# Designing a minibinder against Gp37

The target is the Gp37 protein from Eubacteriales, possibly a single domain of it.

Target sequence: MQAVSSLQKIQDWLQQLIVKEHIQLKQPQEDDQTDRYTLVAPAVHVGYIPPKGELYPQGGIRIPCLVVGTSEVSGDEDNDTMNLQITAVVWDPGIQSTIGADAPMQLSANFSGYITLLNLLDRVKLWIRREDGIAGRFHLESPVKLKTYEEQPWPYWYGYLTCTVSGIPDPETRYADALN

Starting binder sequence: PSEEEERAIRREFNRLMGKAVNLVLKGVDEEDFREFEEALSRAKTYEEGIEVLKAFIAKVEAKRAARAQ

In silico complex, binder last:
Amino acid sequence: MQAVSSLQKIQDWLQQLIVKEHIQLKQPQEDDQTDRYTLVAPAVHVGYIPPKGELYPQGGIRIPCLVVGTSEVSGDEDNDTMNLQITAVVWDPGIQSTIGADAPMQLSANFSGYITLLNLLDRVKLWIRREDGIAGRFHLESPVKLKTYEEQPWPYWYGYLTCTVSGIPDPETRYADALN
Amino acid sequence: PSEEEERAIRREFNRLMGKAVNLVLKGVDEEDFREFEEALSRAKTYEEGIEVLKAFIAKVEAKRAARAQ
């Protein structure tokens, strides 16, 4: 099974679950403002965000998002093992408000964005661990590890899940498309 | 202040907030965090918030430098 095709299947699967569970997260209206946002379903991209790298909010990835990627595909193509990484990126400055001259500004040092990030990753971790497999084609072969980045580019928050998955070889040889 | 000056002040506030957040993630004294949080909640402008952030960052960094010796 090709890595890109497998990641795209996982991408589609995550998108379906986001819609089914009505997940909505904050999206900023403008780069420097922290008191204006809309609620949107997170985007799902195929790609890779280095754990210490800065993937900028404007770098063609829509935030909030999940990014599905792999750091390694092991064995030959029939061996079907992949190191899956699902990275979450959320925007959440907590409660910040700036109001014109008639109302007081309210600034806050809080970690609600850290909680928003962990809740999203925990939700994805639960999806990955379901017994019916990942995208109907992949099986979890390892524990699922959850990590947050050591440094966070506030008000953006980054974290990721890693695990090893095995694929069911070629869906056309294992899953009979003749039934469809 | 001009619109561009206001944007520059907000960018500086956001940069310092990020630095403060990352210090807290690595661990700070609970009393220092409470004082910081309370002081920040009283700031009425971004400029006041910037001064609160600078003071907090300096205090935490000084404590860490003292521990490293």

Every structure and outcome here comes from computer prediction, not from experiment.

## Helix 1 beside the target's Glu151 and Gln152

Is N22M with A66E predicted to make this a weaker binder of Gp37? Yes, far weaker. In the starting design, our baseline, the binder's Asn22 rests against the target's Glu151 and hydrogen-bonds to the backbone of Gln152. Methionine cannot donate that bond, while Ala66, in binder helix 3, has no lasting target contact to lose. Position 22 is the likelier cause, but the mutant cannot be placed reliably on the target, and the two mutations are not separated.

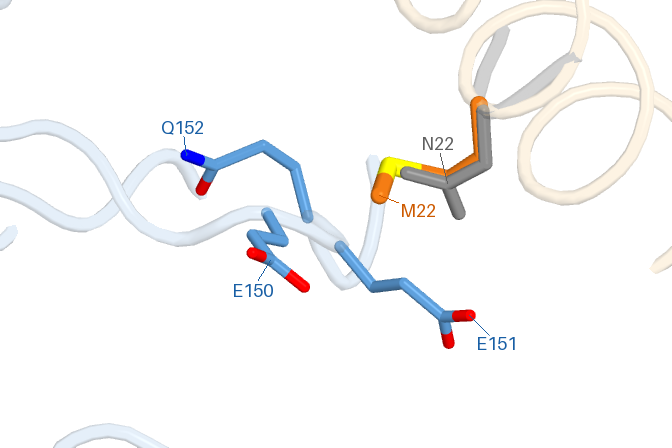
N22M, overlaid on the baseline pose, near Glu150, Glu151 and Gln152, with the old side chain gray, the new one orange and target residues blue. Throughout, dashed lines are the polar contacts of just the one model drawn; some don't hold up in repeat predictions, and the text doesn't count them.

Should N22L with L40T be considered a predicted gain-of-binding mutant? No, it loses heavily, and no dependable complex emerges. Leucine is close to asparagine in size but lacks its polar amide. In binder helix 2, threonine shortens Leu40, which lies against the target's Leu107, Ser108 and Ala109. Either loss could matter.

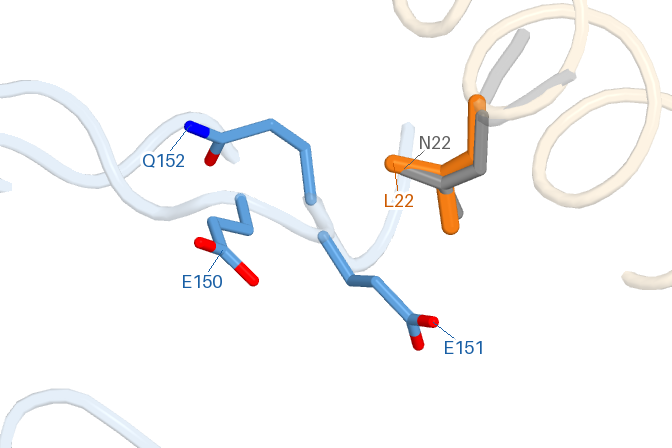
N22L, overlaid on the baseline pose, beside the target's Glu150, Glu151 and Gln152.

Should you prioritize N22Q when choosing binders to make? No, predicted binding falls sharply. Glutamine keeps the amide and adds just one carbon, yet the binder's placement becomes uncertain. This single mutation shows that position 22 is sensitive in this baseline, perhaps because the amide must sit at just the right distance from the target's Gln152 backbone.

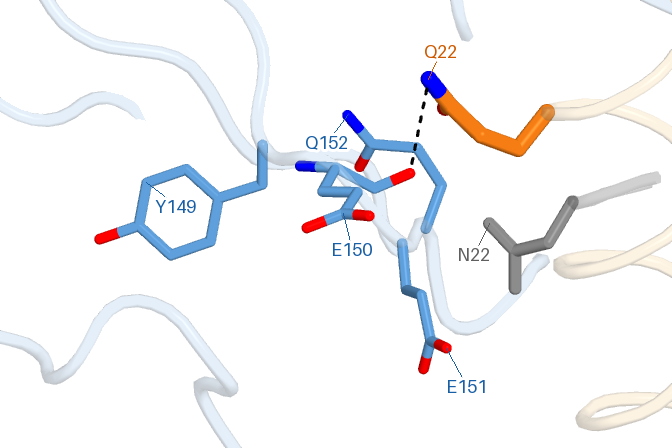
N22Q with the target's Tyr149, Glu150, Glu151 and Gln152.

## Around the target's loop from Met105 to Phe111

Suppose F33Y were present. Would the model make this a poorer binder? No, about as good as before. Phe33, in binder helix 2, leans on the target's Phe111. Tyrosine instead hydrogen-bonds to the backbone of the target's Ala109, which the binder's Met17 now touches too. The exchange appears roughly even, and the baseline keeps phenylalanine.

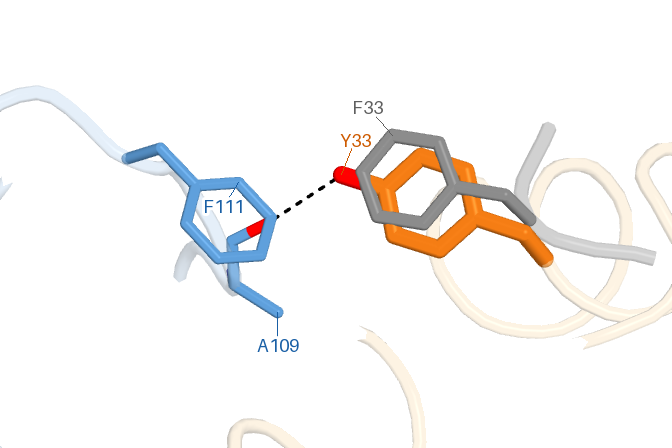
F33Y beside the target's Ala109 and Phe111.

Would R10N with A43V strengthen the binder's modelled grip? No, the pair weakens it. Arg10, in binder helix 1, only grazes the target's Asp32 and Gln33, and asparagine grazes Asp32 alone. Ala43, in a binder loop, brushes the target's Met105 and Leu107, whereas valine settles against Leu107. These contacts do not explain the decline, though losing a positive charge near Asp32 might contribute.

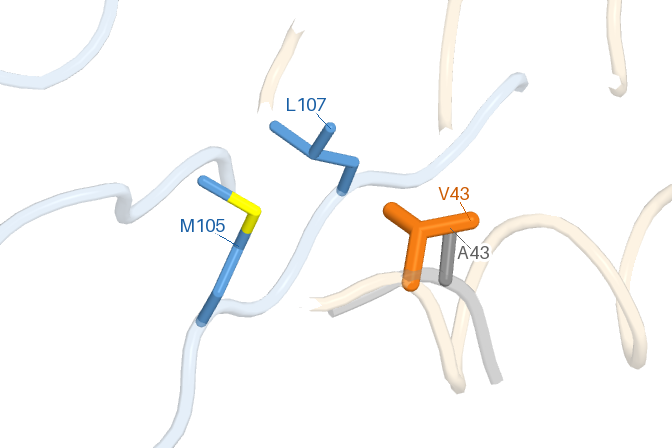
A43V next to the target's Met105 and Leu107.

## Along the face of helix 1

What do N14S and N22Y together do to predicted recognition of the target? Recognition suffers badly, leaving no trustworthy pose. The binder's Asn14 hydrogen-bonds to the backbone of the target's Asp32 and touches Trp154, and serine may be too short to do both. Tyrosine meanwhile puts a bulky ring at the sensitive position 22, so the blame cannot be divided.

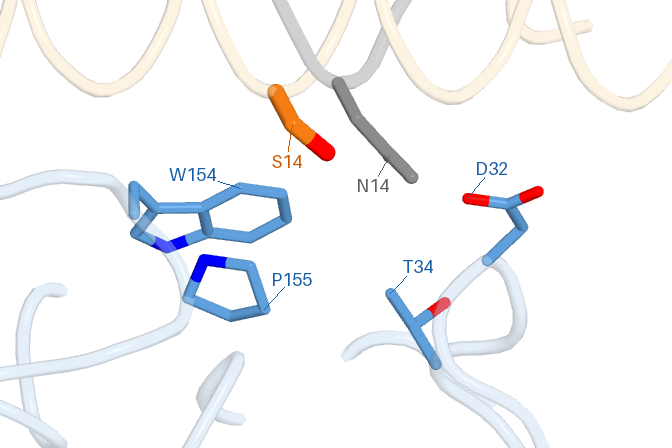
N14S among the target's Asp32, Thr34, Trp154 and Pro155.

Does N22K with V24M make this a weaker binder in the prediction? Yes, much weaker. Lysine might seem a natural partner for the target's Glu151, but it replaces the amide that bonds to Gln152. Methionine lengthens the binder's Val24, which already meets the target's Phe111. With no convincing complex to inspect, neither a lost bond nor crowding can be confirmed.

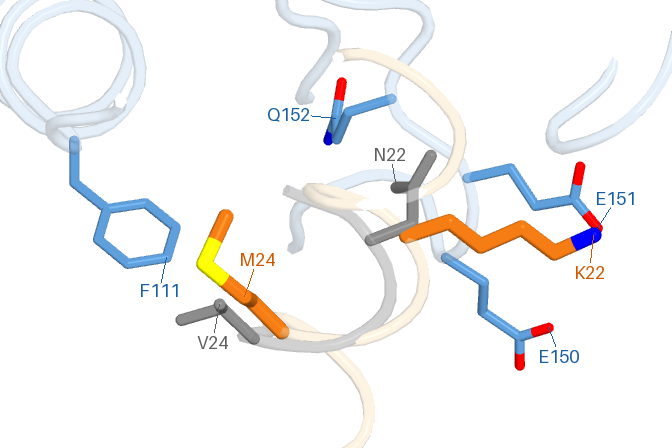
N22K and V24M with the target's Phe111, Glu150, Glu151 and Gln152.

## Helix 3 and the target's Met105 and Leu107

Does K44M with Y46E count as a computed gain in binding? No, it is a large loss, and the model cannot dock the mutant with confidence. The binder's loop residue Lys44 hardly reaches the target's Met105, but Tyr46, in helix 3, covers both Met105 and Leu107. Putting a charged glutamate against these greasy side chains is the more plausible culprit.

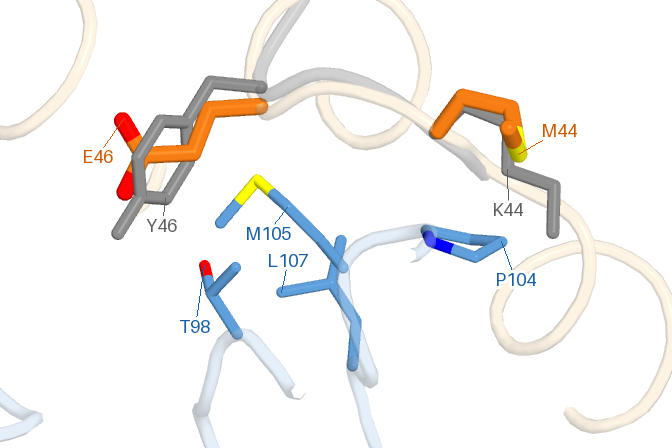
Y46E and K44M near the target's Thr98, Pro104, Met105 and Leu107.

Does E37W with Y46K deserve priority? No, predicted binding falls. The binder's Glu37, in helix 2, skims the target's Ala109, while tryptophan spreads over Ala109, Asn110 and Phe111. Lysine at 46, however, gives up tyrosine's packing and only brushes the target's Thr34 and Leu107. The binder's Phe36 loses Ala109 and Leu40 loses Ser108, although Arg10 gains Gln33. Both charged replacements for Tyr46 accompany losses, suggesting that its ring matters, though neither is tested alone.

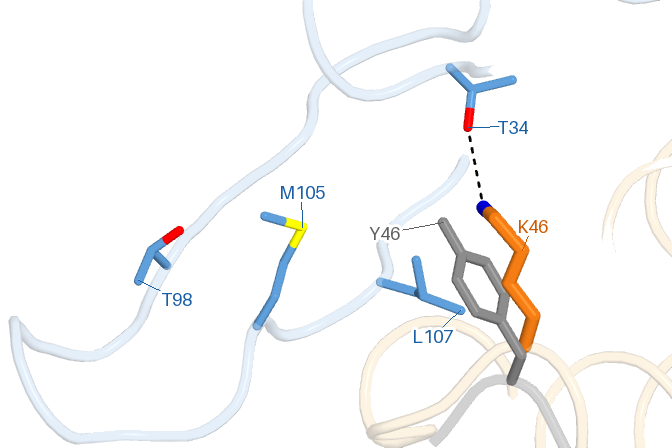
Y46K with the target's Thr34, Thr98, Met105 and Leu107.

## Contacts with the target's Trp154, Glu151 and Ala109

Suppose M17N and K26N were both present. Would the binder be expected to fare worse? Yes, far worse, with no reliable bound arrangement. In binder helix 1, Met17 lies on the target's Trp154 and Lys26 forms a salt bridge with Glu151. Asparagine is shorter than either, polar and uncharged, so it probably sacrifices both a hydrophobic contact and a charge pair.

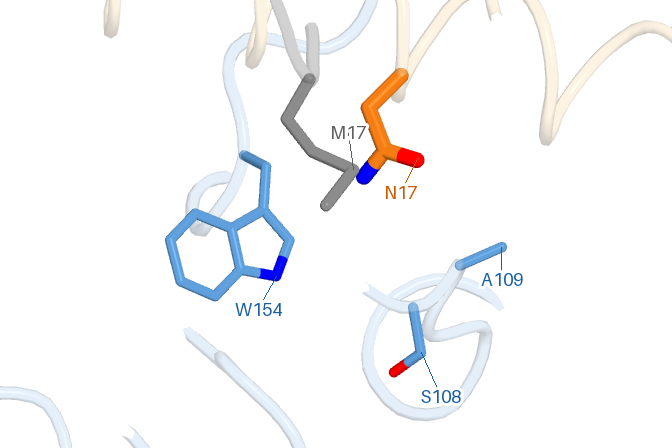
M17N near the target's Ser108, Ala109 and Trp154.

Would E37D tighten the predicted grip? No, binding stays roughly where it was. The binder's glutamate scarcely meets the target's Ala109, while the shorter aspartate nestles against it and hydrogen-bonds to its backbone. An added contact need not bring an advantage, and the starting design remains the baseline.

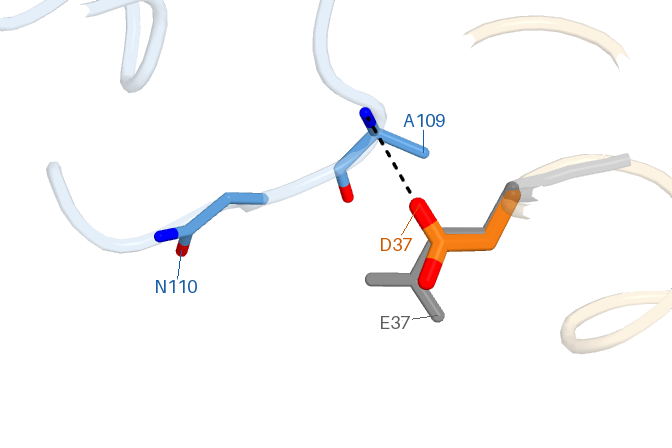
E37D beside the target's Ala109 and Asn110.

## Helix 1 between the target's Asp32 and Glu151

How do N14F and V21F together affect modelled recognition? Recognition improves, and this mutant becomes the baseline. At binder position 14, phenylalanine surrenders asparagine's backbone hydrogen bond but reaches across the target's Asp32, Gln33, Thr34, Trp154 and Pro155. The binder's Val21 touches the target's Phe111, Trp154 and Trp157; phenylalanine keeps Phe111 and Trp157 and trades Trp154 for Tyr114 and Gln152.

The neighbours adjust as well. The binder's Arg10 now bonds to the Asp32 backbone and Met17 reaches Phe111, while Val24 leaves Phe111, Leu25 leaves Gln152 and Lys26 loses its bridge to Glu151. Broader packing against the target's rings probably outweighs these losses, but the credit belongs to the pair.

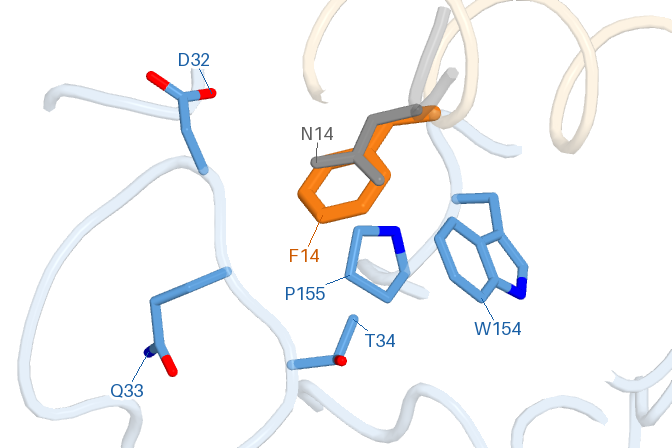
N14F among the target's Asp32, Gln33, Thr34, Trp154 and Pro155.

Is F14K predicted to weaken this new baseline? Yes, greatly. Lysine still touches the target's Trp154 and Pro155 and adds a hydrogen bond to the Asp31 backbone, but it loses the ring's contacts with Asp32, Gln33 and Thr34. The binder's Arg11 also loses its packing and salt bridge with Asp32. A broad ring seems to hold this target loop better than a flexible charged chain does.

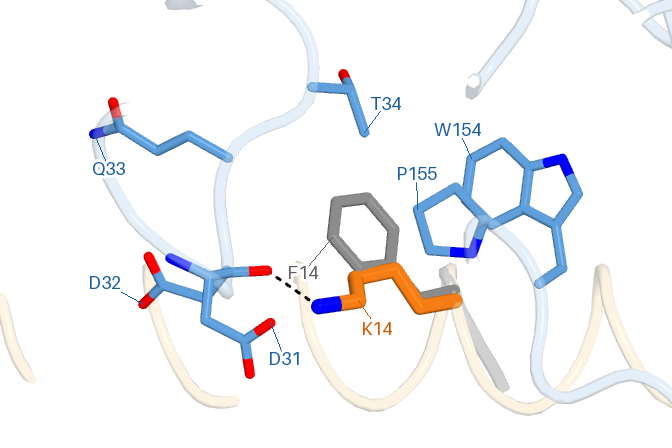
F14K with the target's Asp31, Asp32, Gln33, Thr34, Trp154 and Pro155.

Should F21P with N22I be considered a predicted gain-of-binding mutant? No, it loses a great deal, and its position on the target is unresolved. Proline removes the binder ring that contacts the target's Phe111, Tyr114, Gln152 and Trp157, and it tends to disrupt helices. Isoleucine also removes the polar group facing the target's Glu151 and Gln152. Either mutation could be responsible.

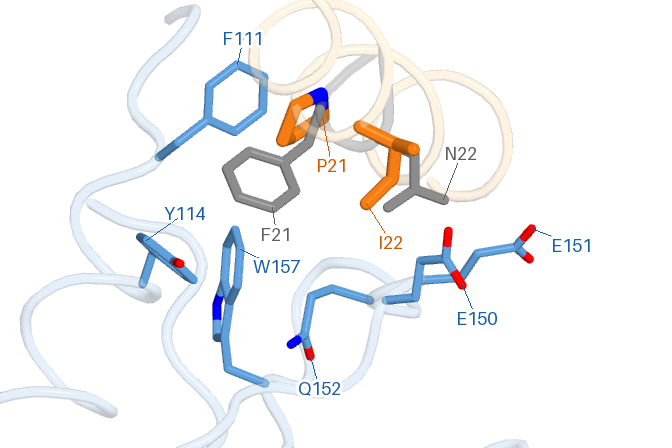
F21P and N22I, overlaid on the baseline pose, with the target's Phe111, Tyr114, Glu150, Glu151, Gln152 and Trp157.

Should you prioritize N22R? Yes, predicted binding rises, and the mutation is carried forward. Arginine gives up asparagine's hydrogen bond to the target's Gln152 backbone, but keeps the packing on Glu151 and adds a salt bridge to it. That bond is therefore dispensable here. Arginine may suit this baseline because the binder's Lys26 has released Glu151. The earlier lysine at 22 came with V24M and without the two phenylalanines, so the two positive side chains cannot be compared directly.

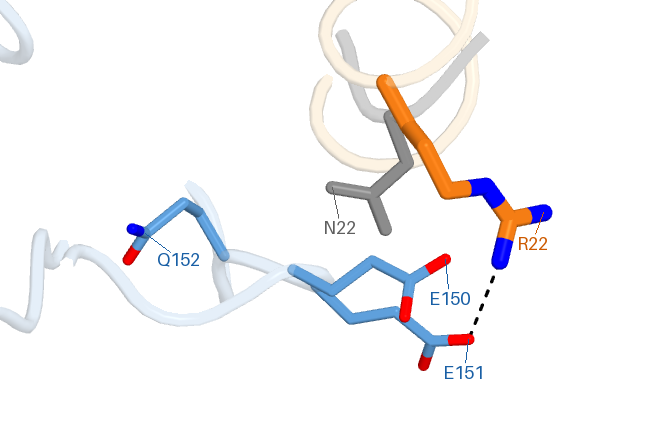
N22R beside the target's Glu150, Glu151 and Gln152.

## What Gp37 asks of a binder

The best design carries N14F, V21F and N22R. It is predicted to bind far better than the starting design, with a confidently modelled interface.

Final binder sequence: PSEEEERAIRREFFRLMGKAFRLVLKGVDEEDFREFEEALSRAKTYEEGIEVLKAFIAKVEAKRAARAQ

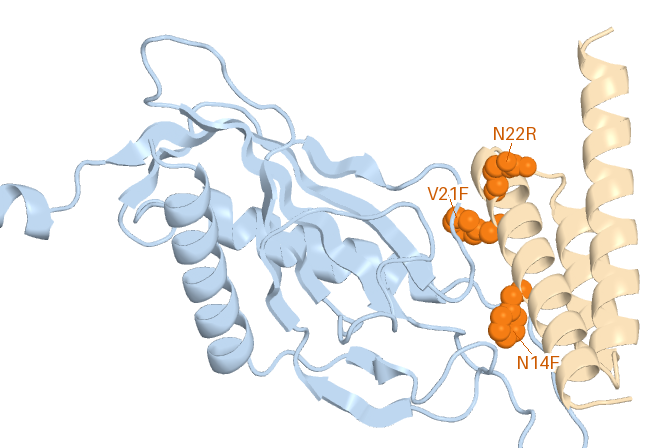
The whole final complex, with the target pale blue, the binder pale orange and side chains that differ from the start as orange spheres.

The predictions favor a hydrophobic face on binder helix 1: Phe14 spanning the target's Asp32 loop, Trp154 and Pro155, Met17 on Phe111 and Trp154, and Phe21 against Phe111, Tyr114 and Trp157. Positive side chains flank this face, with the binder's Arg11 pairing with the target's Asp32, Arg22 with Glu151 and Lys26 with Glu150. The binder's Leu40 and Tyr46 supply nonpolar cover for the target's stretch from Met105 to Ala109, while positions 33 and 37 each tolerate a conservative swap.

The clearest things to avoid are lysine in place of Phe14 and, in the starting design, glutamine at 22. On evidence from paired mutations only, the predictions also disfavor hydrophobic or aromatic residues at 22, proline at 21, charge at 46 and small polar residues at 17 or 40.